Design review of a minibinder against a DUF4760 protein

The target is a DUF4760 domain-containing protein from Alphaproteobacteria.

Target sequence: MPIDLNFTLDVITWEAVSALSGLMIAGVGFVISRNLRRHDRHTQRYALLGEYRREVTAFSKEYFEIVADVLAVRDSVEDPAQVRAELERLATRLSGMVDAGRFLFPNDTSGDNAFGFEKGDAFAGRRRPALDAILAAYHAVKAMKTEGDYRQEKLAEALAQLRKTGEPLSEPIRANDPVYLLIQSRRCYLNAVVPETQPDEWRRMFSDILAPVLRATK

Starting binder sequence: MSNKQILHKVFKYLASLFFKLLGKESDDEENEELHEKANIAYELLKEVDKVLEKMELSNDSSPYDEIAEKLLKKIEEKMDPEDIEKLKKAIS

Predicted complex (target, then binder):
């Protein structure tokens, strides 16, 4: 279908000797093209943010379900061997969430955090608070499974990482209490992915989190 | 069922509701009603978290039962009837 040809012929047959007509058409084309490029960039950003938010919401629902199930298992299951089995299943799910979470919460490599690139791009920089929270929950569940024989240094390390996220821990601090660590990890996760003034703050925060991913897609 | 167990189920439901509202908001970002509902869910979620922490970390959670019951009434007052119905099903 020669639509372009029909349009060209219509323009040409309108006595197209006028230089002013050509300049007006060029000016309109420039404005339209500029607005389309601006619109396309804006639309692409919102589409990526929309997909990212949907993935984070599904991921976060799973995290909170796991934490709730851990807390429920302590009260609803009386057989110690069955409790240990359920806690191991839940810890395994948390371990998988840490791995998957690296794609949702890529490390911060900006400014003073531009380090560790010799380990590969995915492991360079500082881990995001949401990943620290998931890892802390993992260690808490492992400690609950072993009923006090879990290495105390792992709990202390996990708690120290949560403190580095900048979220204040509840006082008094219980460094060797896996239930305390689990509760702090849940709160830290919530605060890491949802700011107090959401939804507008959610939009800003996810834009900052997505910046490394958006740069990588170019 | 103890108030602690009820509040854990409430926390789970409120977290799910909050993230559901955020998901809907990503599709309709200018919807002020969704913004307000999400804020209410988030504020209630934070209040439940604080009470649950005290109940979980106390040797005896019974001093917090009155606070928990008051919070449950506040949740019932602030949430839409549809969401309260779903919450009651989730608890039972």
């Amino acid at each position: 279908m020669p639509i372009d040809l029909n349009f060209t012929l219509d323009v040409i047959t309108w006595e197209a000797v006028s230089a002013l007509s050509g300049l007006m058409i060029a000016g309109v084309g420039f404005v339209i093209s500029r607005n389309l490029r601006r619109h396309d960039r804006h639309t692409q950003r919102y589409a990526l943010l929309g997909e990212y938010r949907r993935e984070v919401t599904a991921f976060s629902k799973e995290y909170f379900e796991i934490v709730a199930d851990v807390l429920a298992v302590r009260d609803s299951v009386e057989d110690p061997a069955q409790v240990r089995a359920e806690l191991e299943r839940l810890a395994t799910r948390l371990s998988g969430m840490v791995d998957a979470g690296r794609f949702l919460f890529p490390n911060d490599t900006s400014g003073d955090n531009a380090f560790g690139f010799e380990k590969g791009d995915a492991f360079a920089g500082r881990r995001r608070p949401a990943l620290d929270a998931i890892l802390a929950a993992y260690h808490a569940v492992k400690a609950m499974k072993t009923e006090g024989d879990y290495r105390q240094e792992k709990l202390a390390e996990a708690l120290a990482q949560l403190r580095k996220t900048g979220e204040p821990l509840s006082e008094p601090i219980r460094a060797n209490d896996p239930v305390y660590l689990l509760i702090q990890s849940r709160r830290c996760y919530l605060n890491a992915v949802v700011p107090e003034t959401q939804p507008d703050e959610w939009r800003r925060m996810f834009s900052d989190i997505l910046a490394p991913v958006l740069r990588a897609t170019k | 069922m103890s108030n602690k167990q009820i509040l854990h189920k409430v926390f789970k439901y409120l977290a799910s509701l909050f993230f559901k509202l955020l998901g809907k908001e990503s599709d309709d970002e200018e919807n002020e009603e969704l913004h307000e509902k999400a804020n209410i869910a988030y504020e209630l979620l934070k209040e439940v978290d604080k009470v649950l922490e005290k109940m979980e970390l106390s040797n005896d959670s019974s001093p917090y039962d009155e606070i928990a019951e008051k919070l449950l009434k506040k949740i019932e007052e602030k949430m839409d009837p549809e969401d309260i119905e779903k919450l009651k099903k989730a608890i039972s």

All structures here, and all judgments of whether an edit helps, harms or preserves binding, are computed rather than measured.

The first variant, F19->H/E25->K, is a far poorer predicted binder than the start. In the binder's first helix, F19 lies against target T57, S60, K61, F64, V193 and V194, whereas the smaller, more polar histidine keeps only T57 and S60. The binder's new loop lysine forms a salt bridge with target E196, but the pose shifts and bridges to target R53 and R74 disappear. Lost hydrophobic packing is a likely cause, though the edits are not separated.

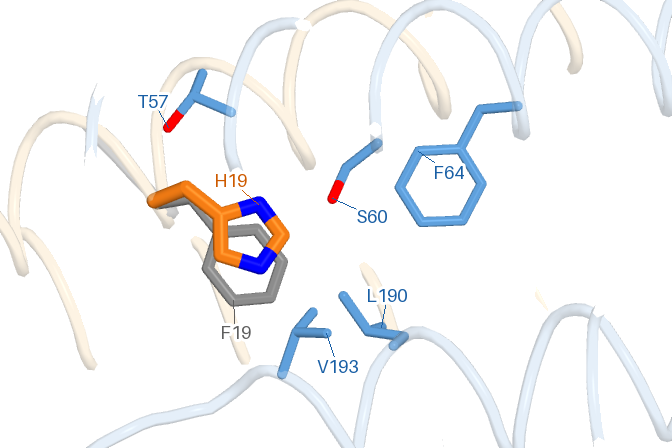
F19->H near target T57, S60 and F64, with the old binder laid onto the new pose, the old side chain gray, the new one orange and target residues blue. Only one of the repeated predictions is pictured each time, with dashes for its possible hydrogen bonds; the text follows the consensus of the predictions, so the two can differ.

L22->K, also made on the starting design, is predicted to weaken binding. This first-helix leucine rests against target W202, while lysine finds no stable partner, and binder F19 also loses target V194. The tryptophan probably suits a branched hydrophobic neighbour better than a flexible, charged one.

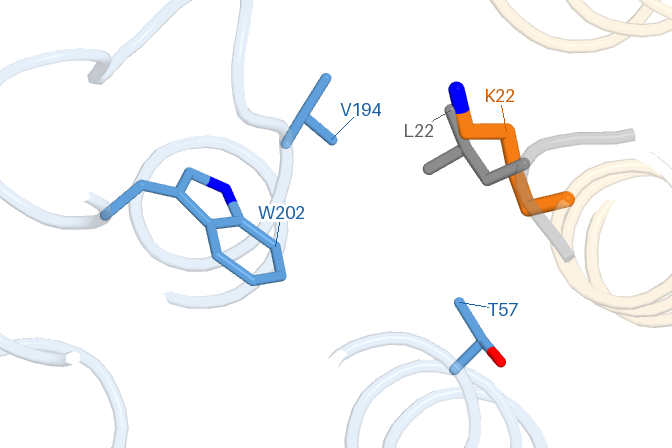
L22->K beside target T57, V194 and W202.

With K4->E/S26->R, predicted affinity decreases sharply. Binder K4, in the first helix, starts near the like-charged target R74, and the binder's loop residue S26 touches target R53. The variant cannot be placed reliably, so its contacts are unknown. An arginine beside R53 might be repelled, but either edit could be responsible.

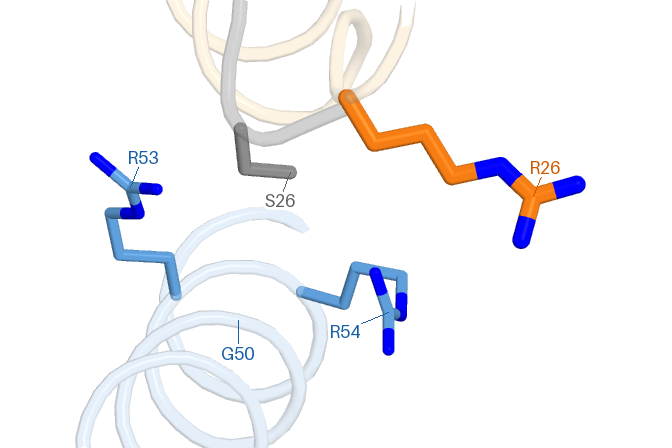
S26->R near target G50, R53 and R54, with the variant laid onto the earlier pose.

F19->H/L22->V underperforms the start in silico by a wide margin. Histidine retains target T57, S60 and V193 but gives up K61, F64 and V194, while the shorter valine loses target W202 and only grazes R53. Both histidine variants thus lose the aromatic contact with F64, which suggests that it matters, although each carries a second edit.

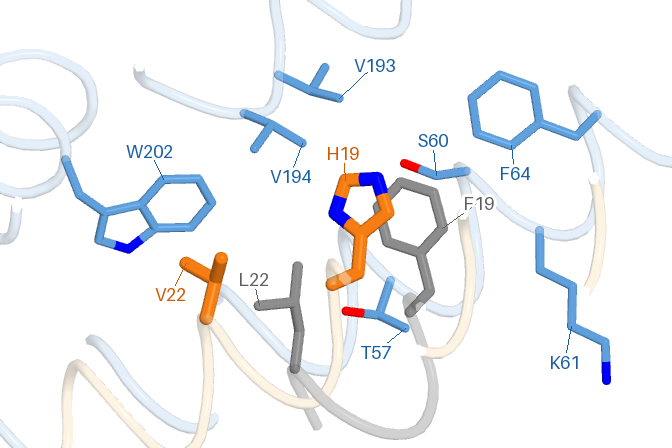
F19->H/L22->V among target T57, F64, V193, V194 and W202.

Y42->F/K46->R, in the binder's second helix, is predicted to weaken binding greatly. Y42 originally lies against target L190, V194, E196 and Q198, and K46 only brushes E196. Both edits are conservative, one removing a hydroxyl and the other keeping a positive charge, yet no dependable pose emerges. The contacts do not explain so large a loss.

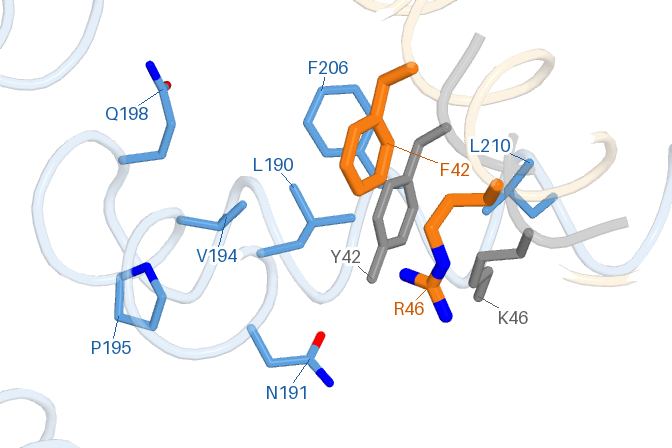
Y42->F/K46->R near target L190, N191, V194 and Q198.

F11->L/F19->N gives a much poorer predicted binder, so the starting design remains the best design so far. Binder F11 contacts target F64 and R186, and F19 meets the same F64 from further along the first helix. The variant has no trustworthy placement, but removing both rings plausibly strips much of the hydrophobic cover from that target phenylalanine.

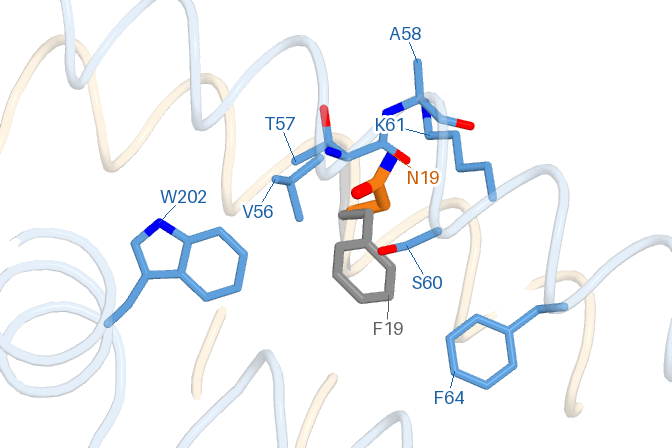
F19->N near target T57, S60, K61 and F64, with the variant laid onto the earlier pose.

With N39->K/E56->L, both in the second helix, predicted affinity increases. Binder E56 forms a salt bridge with target R74 and touches I183. Leucine gives up the bridge, keeps I183 and adds target L71, a pair of nonpolar neighbours that should suit it. Binder position 39 loses target P199 without gaining a stable partner, and binder E29 loses its bridge to target R53. The leucine offers the more visible explanation, though neither edit is tested alone. Both are carried forward.

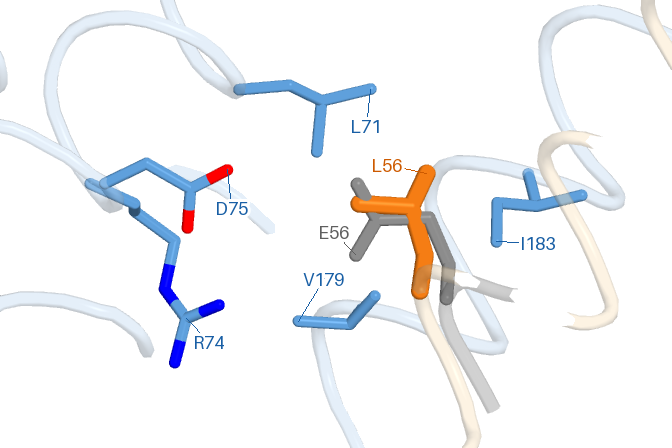
E56->L among target L71, R74, V179 and I183.

F11->Y outperforms the best design so far in silico and is kept. Tyrosine preserves the ring's contacts with target F64 and R186, and elsewhere binder E29 regains its bridge to target R53. A ring with a polar tip may suit a site shared by a phenylalanine and an arginine, although the unchanged partners leave the reason uncertain.

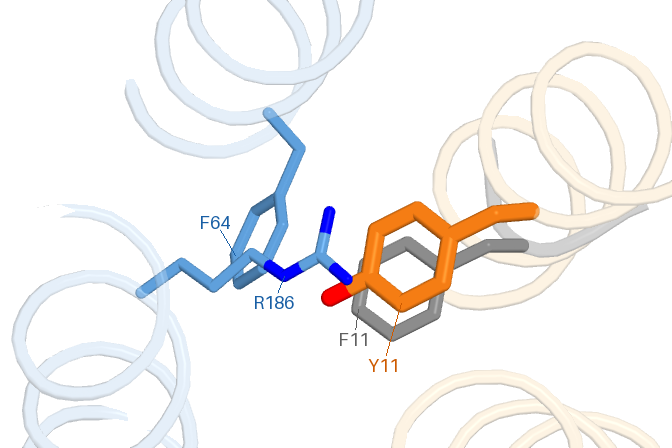
F11->Y beside target F64 and R186.

K4->L/E53->Q is predicted to weaken binding severely. In the best design so far, binder K4 pairs with target D75. Binder E53, in the second helix, hydrogen-bonds to target S170 and Q184, touches I183 and forms a salt bridge with R187. Glutamine can still hydrogen-bond, but neither new residue is charged. Losing the ion pairs may explain the drop, though there is no reliable pose to check.

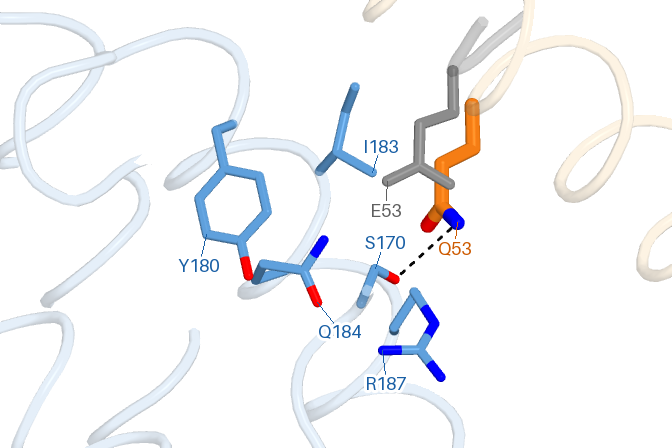
E53->Q among target S170, I183, Q184 and R187.

K4->R/F19->L makes a poorer predicted binder. Arginine keeps the bridge to target D75. Leucine contacts target S60, K61 and F64 but misses T57, L190 and V193, which F19 reaches in the best design so far. The pose shifts, and binder K12 loses its bridge to target D69. Hydrophobicity alone seems insufficient at binder position 19, though the arginine may share the blame.

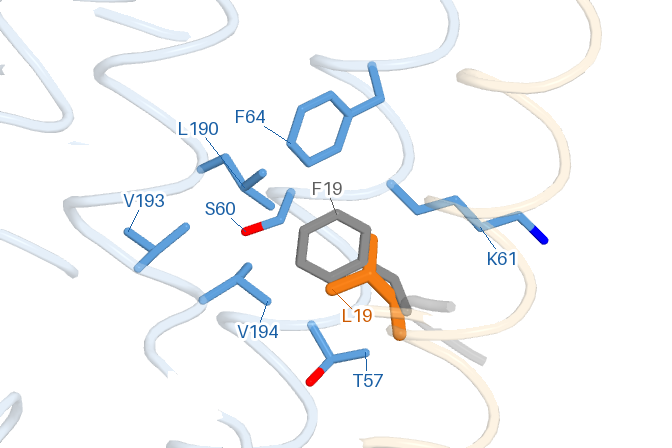
F19->L among target T57, S60, K61, F64, L190 and V193.

H8->N/H35->N is predicted to strengthen binding, and both edits join the best design so far. In the binder's first helix, position 8 trades contact with target L71 for a hydrogen bond to the backbone of A68, a natural role for a short amide. In the second, position 35 goes from skimming target E196 to resting against R203. The pose shifts, with binder E25 and K46 forming bridges to target R54 and E196, and binder L22 moving from target T57 to W202. Binder S16 and S26 lose contacts. The gain may come from this overall resettling and cannot be assigned to either edit.

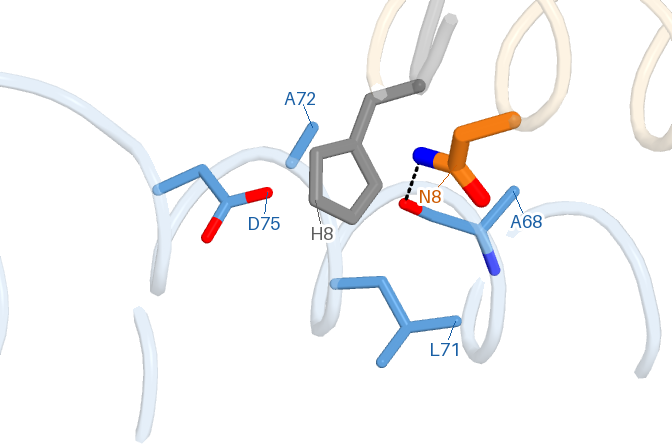
H8->N near target A68, L71, A72 and D75.

After L56->P, predicted affinity decreases steeply. The binder's leucine sits against target L71 and I183, and the proline variant has no credible docked position. Proline has less reach and lacks the backbone amide hydrogen a helix needs, so it probably both removes packing and distorts the second helix.

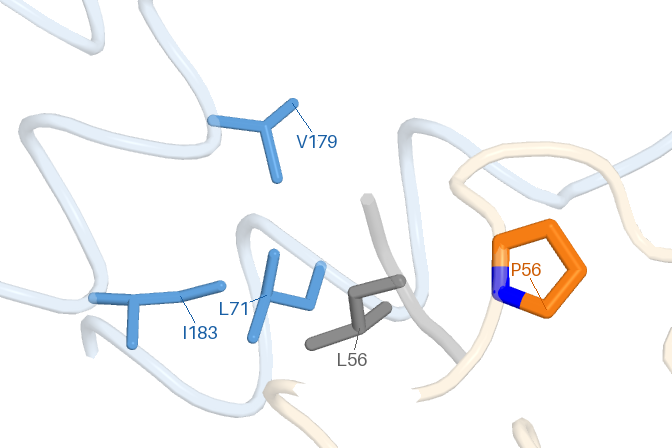
L56->P near target L71, V179 and I183, with the variant laid onto the earlier pose.

L34->V leaves predicted affinity about the same and is not adopted. This leucine in the binder's second helix makes only glancing contact with target R203, and valine has no persistent partner, so there seems little to lose.

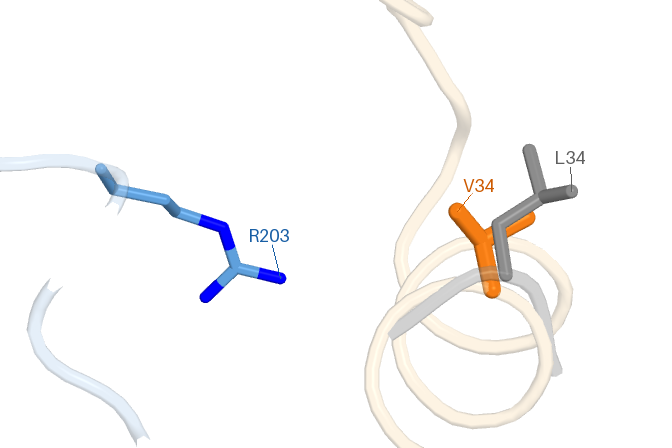
L34->V near target R203.

L34->F performs on a par with the best design so far in silico, and leucine stays. The larger ring finds no lasting target contact, and binder E25 loses its bridge to target R54 at no evident cost. With both smaller and larger hydrophobic residues tolerated, this position appears peripheral.

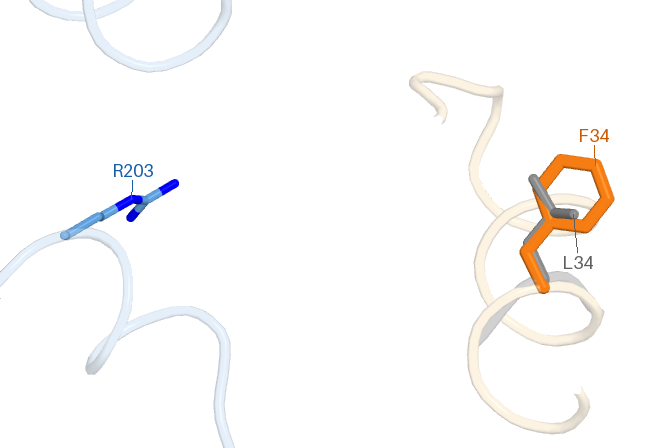
L34->F near target R203.

N8->V/L56->W underperforms heavily in silico and is not kept. Valine cannot make the side-chain hydrogen bond from binder N8 to the backbone of target A68, and tryptophan may be too bulky for the space by target L71 and I183. Either could matter, and the modelled placement is too uncertain to tell.

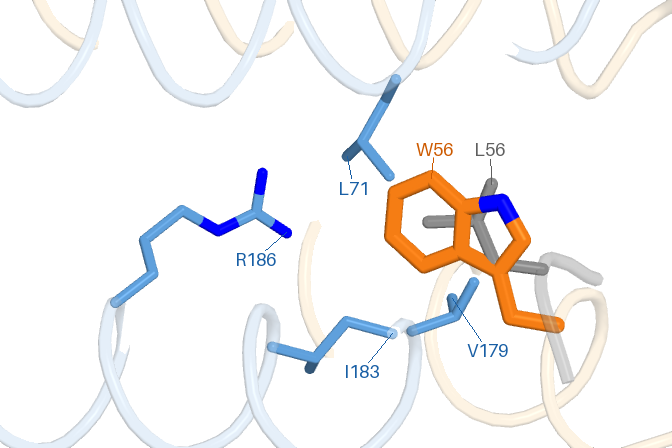
L56->W near target L71, V179, I183 and R186, with the variant laid onto the earlier pose.

The best design overall carries H8->N/F11->Y/H35->N/N39->K/E56->L. It is a far better predicted binder than the start, and its interface is modelled with confidence.

Final binder sequence: MSNKQILNKVYKYLASLFFKLLGKESDDEENEELNEKAKIAYELLKEVDKVLEKMLLSNDSSPYDEIAEKLLKKIEEKMDPEDIEKLKKAIS

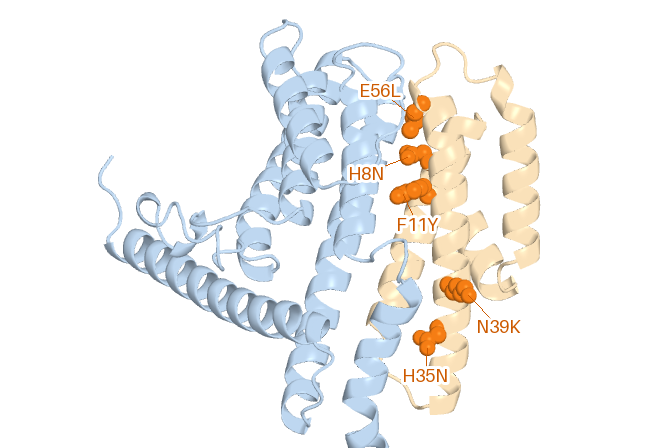
The final complex, with the target pale blue, the binder pale orange and side chains that differ from the start as orange spheres.

The predictions favor a binder whose first helix sets aromatic rings against target F64: phenylalanine at position 19, and tyrosine at 11, which also hydrogen-bonds to target R186 in the final model. They favor leucine at binder position 22 against target W202, leucine at 56 against target L71 and I183, and tyrosine at 42 against target L190 and V194. Single edits support the choices at 11 and 22, while the others rest mostly on paired edits.

Around this core, the favored design matches polar groups. Binder N8 bonds to the backbone of target A68, and binder N35 meets target R203. Binder D49 and E53 face the target's basic patch at R186 and R187, while binder K4, K12, K39 and K46 pair with target D75, D69, D200 and E196, respectively. Binder position 34 appears to offer little. On the binder, the predictions argue against smaller or more polar residues at 19, lysine at 22 and proline at 56, and, more tentatively, against tryptophan at 56, arginine at 26, the Y42->F/K46->R pair and removing the positive charge at 4 or the negative charge at 53.